Engineer: A lone tryptophan sits on a strand of the bacterial BrnT family toxin, where our 81-residue minibinder pairs with it.

Target: MKIDDFMWLPTIVEKLDSKHGVSPEEAEEVFFNKPRFLFVETGLHADEDVYSASGRTNSGRYMVVFFIRKESNTALIISARDMDRKERKRYERK

Starting binder: MSKYSNNLSTNELFGIVQLLIRLAEKSDPENRQDFIEDIEAVYEQLKPKAAEDGEEVEYFLKELEDENGVDIEVIRRKKKQ

In silico complex, binder last:
């Protein structure tokens, strides 16, 4: 999977800032730092499936980012948070 | 730089809320509240957008009867009368 562009909802941006202290730019770093992509949920239409990207920010923060894959390798970000312990162990597993 | 998108249609925003509800339902309890907060964030955009289209959107919790007893949000939309 290749993702090289991003779409953000303003109220999701505000939630990530207030709840997690993460900016859009920092969350986007996950996609370029050894991301692991997983299919998460089927959308109502073919171009609305939900995936997760698990990876690290440039500062080393372990995050999982949930997104809808749009056309043109674009991710519409719908949620992001720090990995929990199980998710981090899974991400670090070879 | 990242693009902010406030041009999503009512249908697209509604679909995002439905997907986030499903993610919350399948999440471990410790992560579920975070998805609920995402749902509320998207709903802030959805409700006024739907009203522009003459639609009312109802958002409420539904109890799950499973071994964890976890509340799950439900969203519905209907044409205003």
């Amino acid at each position: 999977m290749k993702i090289d562009d991003f779409m953000w909802l303003p109220t999701i941006v505000e939630k990530l800032d207030s709840k997690h202290g993460v900016s859009p730019e920092e969350a986007e770093e996950v996609f370029f730092n050894k991301p692991r992509f997983l299919f998460v949920e089927t959308g109502l239409h073919a171009d609305e499936d939900v995936y997760s990207a698990s990876g690290r920010t440039n500062s080393g923060r372990y995050m999982v980012v949930f997104f809808i894959r749009k056309e043109s390798n674009t991710a519409l970000i719908i949620s992001a948070r720090d990995m929990d312990r199980k998710e981090r162990k899974r991400y670090e597993r070879k | 730089m990242s693009k902010y998108s406030n041009n999503l249609s009512t249908n697209e925003l509604f679909g995002i809320v439905q997907l986030l509800i499903r993610l919350a339902e399948k999440s471990d309890p410790e992560n579920r509240q975070d998805f609920i907060e995402d749902i509320e964030a998207v709903y802030e955009q959805l409700k006024p957008k739907a009203a522009e289209d003459g639609e009312e959107v109802e958002y409420f919790l539904k109890e799950l009867e499973d071994e964890n007893g976890v509340d799950i949000e439900v969203i519905r939309r209907k044409k205003k009368q």

Analyst: That is target W8. All structures and binding effects here are computed, not measured. Each mutant is compared with the template, the best binder so far.

Engineer: True or false: Y4E/S5V/E12Q/E73T binds less tightly than the starting template.

Analyst: False; predicted binding is roughly equal. Binder V5 keeps the backbone hydrogen bond to target W8 and adds packing on M7, while E4 reaches target P10. Binder Q12 gives up a salt bridge to target K70, and position 73 stays out of contact.

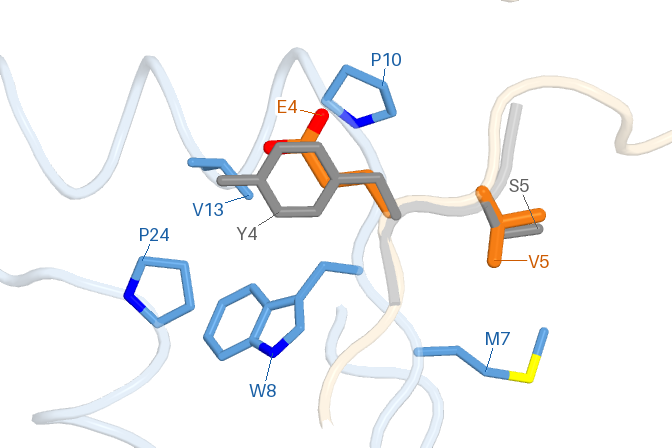
S5V and Y4E near target M7, W8, P10 and V13, with old side chains gray, new ones orange and target residues blue. These views use one predicted model apiece and draw its polar contacts as dashes; the description keeps to bonds found in a majority of the models.

Engineer: Does N6L/L13R strengthen, weaken or preserve binding?

Analyst: Weakens it greatly, by this estimate. Binder position 6 shifts from target P10 to M7, and binder S5 loses its pairing with target W8. Arginine also replaces a leucine that grazed target L9; either swap could be responsible.

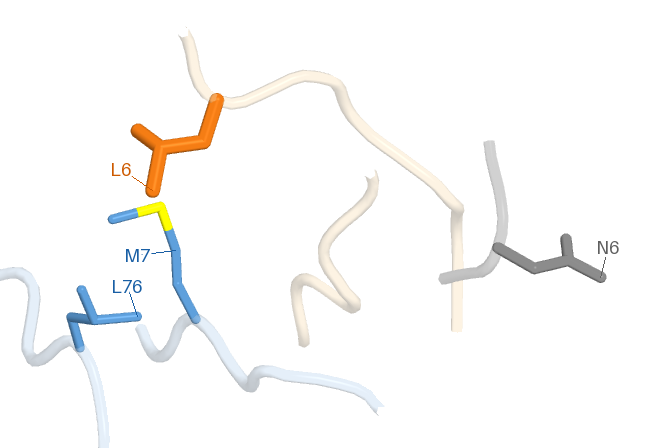
N6L near target M7 and L76, with the old binder laid onto the new pose.

Engineer: Up, down or flat after Y4E/S5V/D34N/E65K?

Analyst: Flat, as modelled. Binder N34 trades a salt bridge with target K15 for hydrogen bonds to K15, S79 and the A80 backbone. Binder E4 and V5 behave as before, and K65 makes no lasting contact.

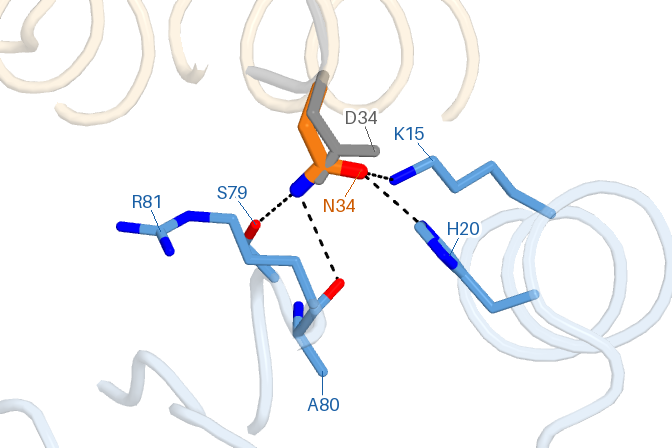
D34N among target K15, H20, S79, A80 and R81.

Engineer: Any binding penalty from R22Y/K26L?

Analyst: None predicted, and no bonus either. Binder Y22 still rests on target E41. Hydrogen bonds to the target backbone at T42 and V40 disappear, so they seem dispensable here.

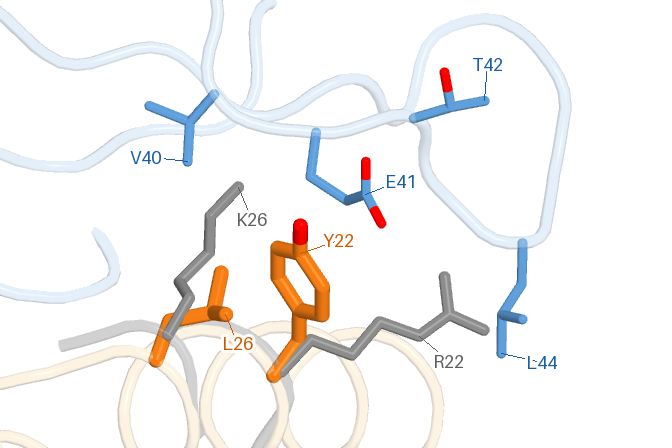
R22Y and K26L beside target V40, E41 and T42.

Engineer: Is complex formation favoured or disfavoured by N31H/D34N?

Analyst: Favoured in the prediction, so this becomes the template. Binder H31 keeps the hydrogen bond to target D84 and adds one to R81. Binder N34, whose amide can donate as well as accept, again reaches target S79 and A80. D34N was neutral in other company, which hints at histidine or the combination without isolating either.

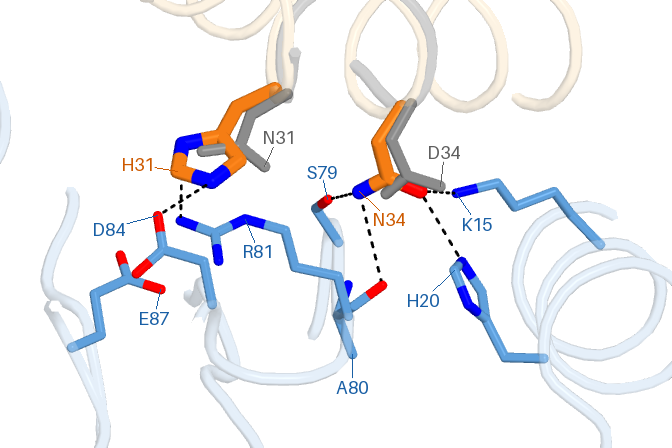
N31H and D34N with target K15, H20, S79, R81 and D84.

Engineer: True or false: V42A/Q45H binds less tightly than this template.

Analyst: True, it is predicted to bind less tightly. Binder V42 packed against target L9 and I12, which alanine only brushes. Binder H45 settles on target P10 and T11, but perhaps cannot replace that hydrophobic contact.

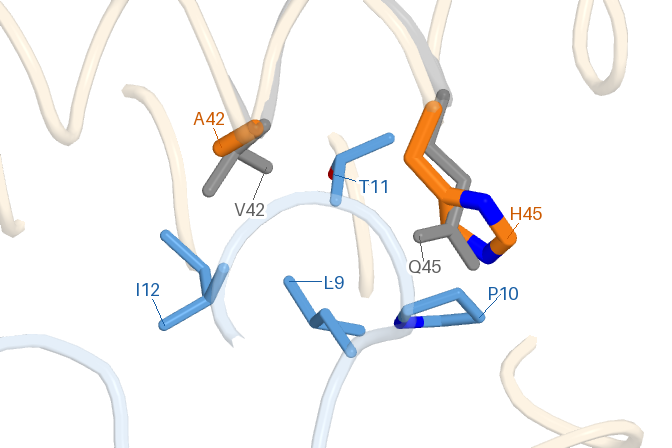
V42A and Q45H against target L9, P10, T11 and I12.

Engineer: Your best estimate for M1G/H31E?

Analyst: Binding is preserved, by this estimate. Binder E31 forms a salt bridge with target R81 but sits near the like-charged E87, possibly an even trade. Binder M1 had little contact to lose.

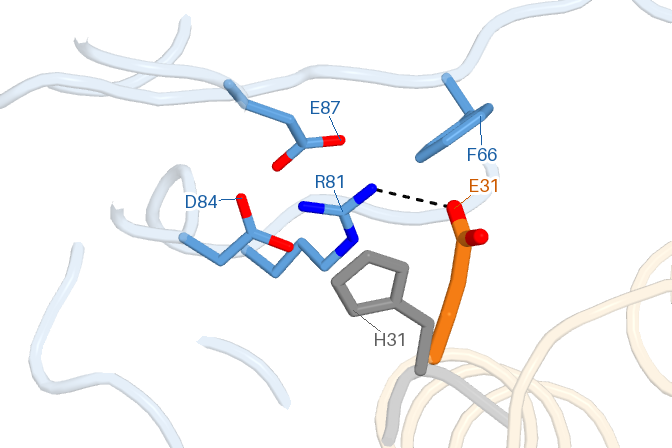
H31E near target R81, D84 and E87.

Engineer: Up, down or flat after K3N/S5Y/F35M/A41L?

Analyst: Far down, as modelled. Binder N3 loses both the salt bridge to target D5 and the backbone bond to W8, though Y5 stays paired. Binder M35 loses contact with target S79, and the bulkier L41 loses a backbone hydrogen bond to target T11. The blame cannot be divided.

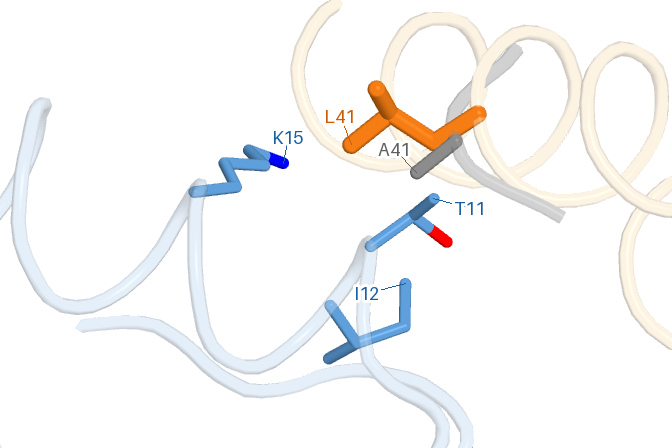
A41L beside target T11, I12 and K15.

Engineer: Any penalty from Y4V/L8M/I16L/E44A?

Analyst: Yes, a predicted penalty. Binder position 4 leaves target W8 and V13 for P10, and position 16 lets go of target L76, which binder M8 picks up. Removing binder E44's charge near target E14 does not rescue the set.

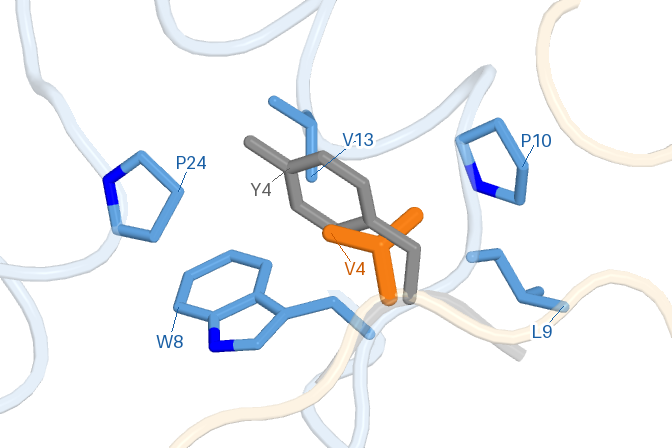
Y4V near target W8, P10 and V13.

Engineer: Does M1I/L23I favour or disfavour the complex?

Analyst: Neither, in the prediction. Binder I23 sits more snugly on target V40, E41 and V50, but binder I16 slips off target I78. Binder I1 has no stable partner.

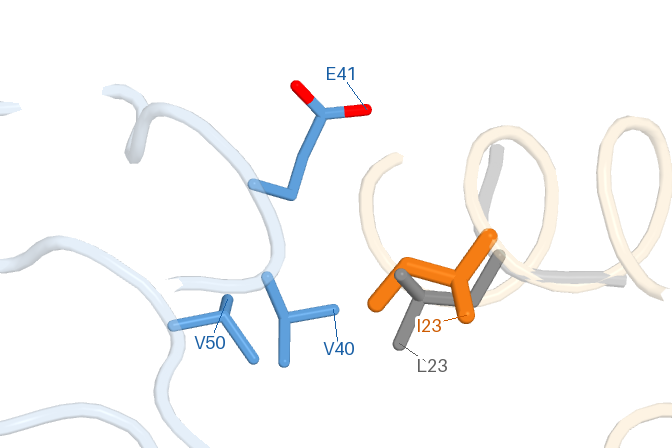
L23I against target V40, E41 and V50.

Engineer: True or false: L13E/E37D/A41D/V42T binds less tightly.

Analyst: True, as predicted. Binder D37 keeps the salt bridge to target K19, but D41 loses the hydrogen bond to target T11, and T42 loses the packing on target I12. Backbone pairing with target W8 also goes. Polar groups may suit the hydrophobic patch around target L9 and I12 poorly.

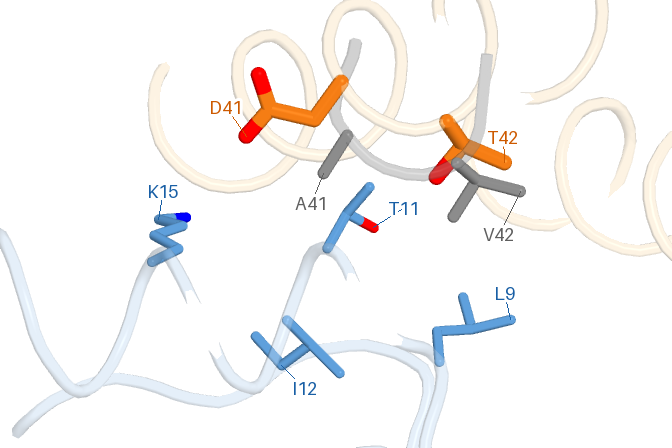
A41D and V42T by target L9, T11 and I12.

Engineer: Would L20M/E30I strengthen, weaken or preserve binding?

Analyst: Preserve it, by this estimate. Binder M20 covers target I78 as leucine did. Binder I30 removes a like charge near target D84, while binder H31 loses its hydrogen bond to target R81.

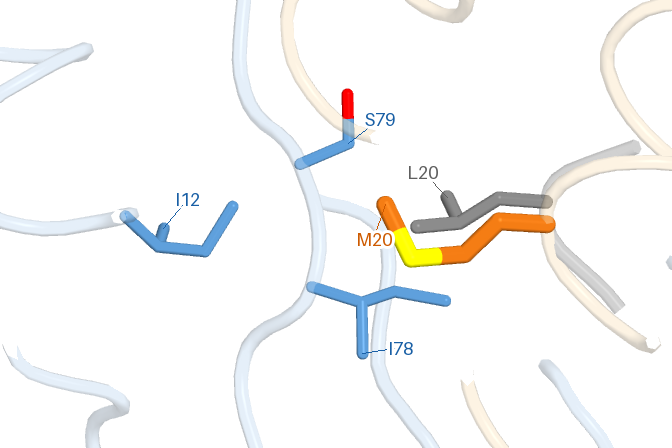
L20M beside target I78.

Engineer: Up, down or flat after E30L/F35W/D38N/E44L?

Analyst: Down, as modelled. Binder N38 replaces the salt bridge to target K15 with a hydrogen bond and stops packing on I12, a plausible cost. Binder W35 keeps phenylalanine's partners, target F66 and S79, and both leucines remove like-charge pairings.

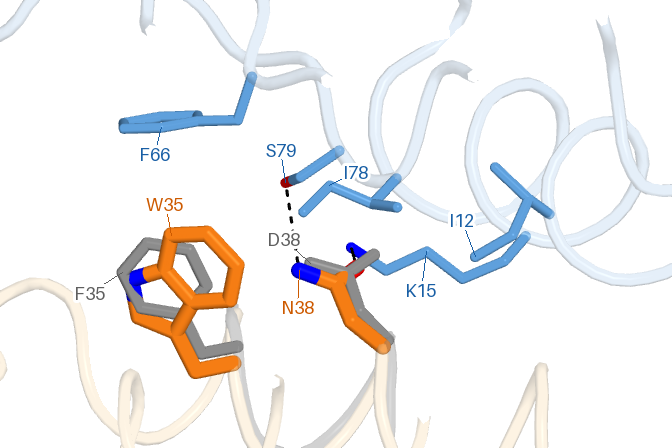
D38N and F35W near target I12, K15, F66 and S79.

Engineer: Any penalty from L20I/R22W?

Analyst: Yes, a penalty is expected. Binder I20 and W22 keep their partners, target I78 and E41, so the local contacts don't explain it. Elsewhere, contacts with target W8, V40 and R81 are lost.

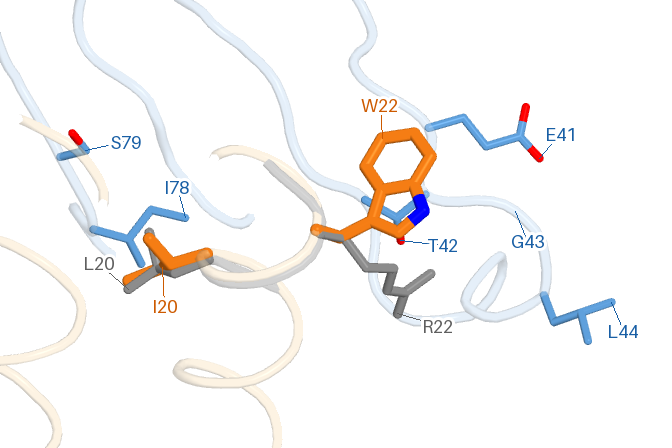
L20I and R22W with target I78 and E41.

Engineer: Is complex formation favoured or disfavoured by M1S/S5V/L19V/R22K?

Analyst: Favoured in the prediction, making this the new template. Binder S1 hydrogen-bonds to target D4, D5 and F6, and binder K3 now pairs with target F6 too. Binder V5 packs on target M7, V19 trades target I68 for E41, and K22 bonds to the target's T42 backbone. The longer strand pairing is a likely reason, though no swap is isolated.

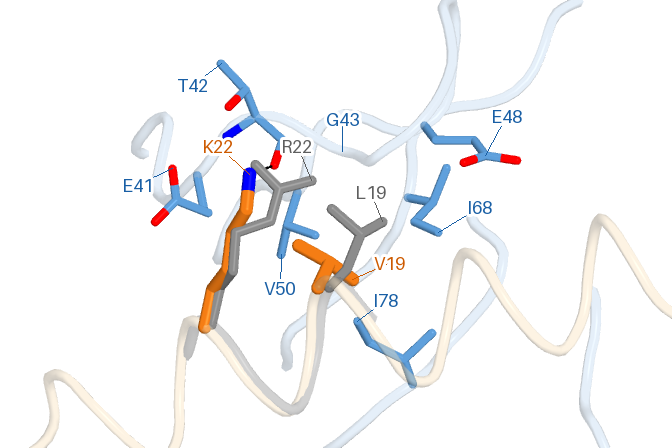
L19V and R22K near target E41, T42, V50 and I68.

Engineer: True or false: H31F/D38Q binds less tightly than that template.

Analyst: True, it is predicted to be weaker. Binder F31 packs on target R81 and D84, but its ring cannot supply histidine's hydrogen bonds. Binder Q38 loses the salt bridge to target K15 and the hydrogen bond to S79. Either loss could matter.

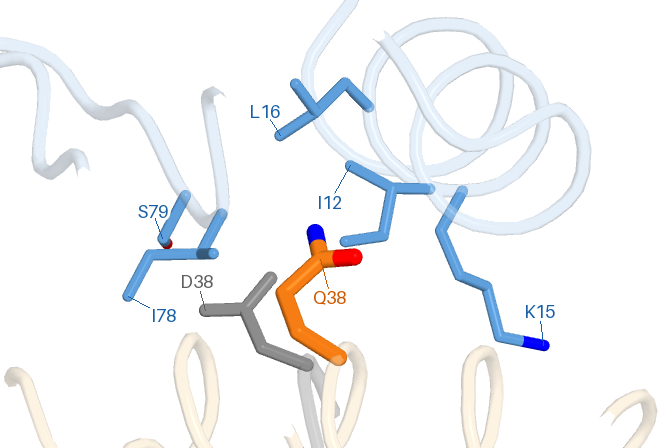
D38Q near target I12, K15 and S79.

Engineer: Your best estimate for Y4H/E30P?

Analyst: Binding is preserved, by this estimate. Binder H4 keeps the contact with target V13 and adds W8. Binder P30 removes the like charge near target D84, again without a net gain.

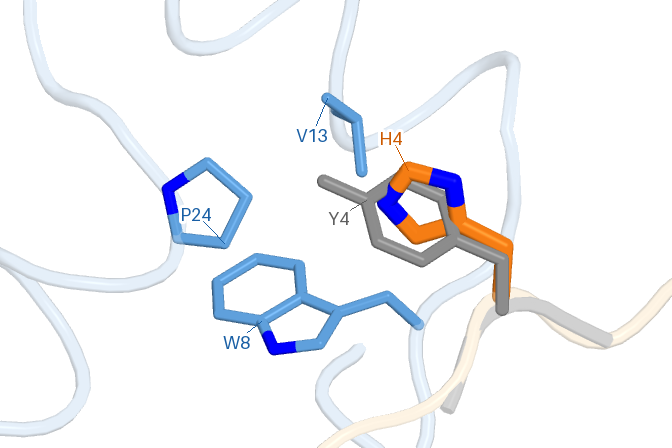
Y4H beside target W8 and V13.

Engineer: Which design comes out best?

Analyst: The one carrying M1S/S5V/L19V/R22K/N31H/D34N, with a confidently modelled interface and better predicted binding than the start.

Final binder: SSKYVNNLSTNELFGIVQVLIKLAEKSDPEHRQNFIEDIEAVYEQLKPKAAEDGEEVEYFLKELEDENGVDIEVIRRKKKQ

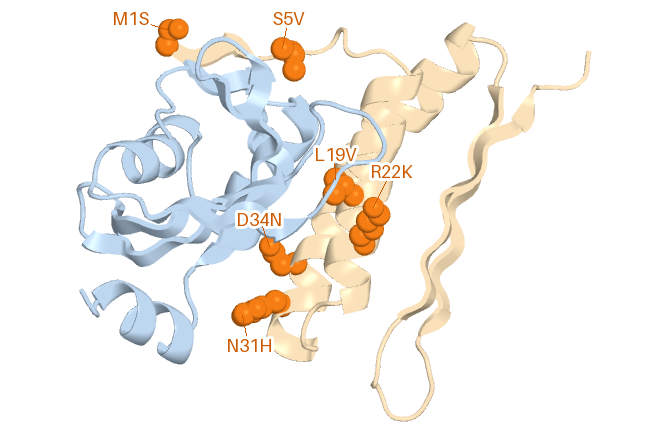
The final complex, target pale blue and binder pale orange, with side chains changed from the start as orange spheres.

Engineer: What does this target want from a binder?

Analyst: The predictions favour an opening strand paired with target D4 through W8, with serine at binder position 1 and lysine at 3. The binder's first helix offers hydrophobic side chains at 16, 19 and 20 to target I78 and V50.

On the binder's second helix, they favour polar partners for target R81 and H20: histidine or glutamate at 31, and asparagine at 34. They also favour keeping binder F35 on target F66, D38 against target K15, a small A41 beside target T11, and V42 on target I12.

The things to avoid, inferred from mutants with several swaps, are breaking the strand pairing, neutralising binder position 38, and shrinking position 42 or making it polar. Removing the like charges at binder positions 30 and 44 brings no predicted gain in the combinations tried.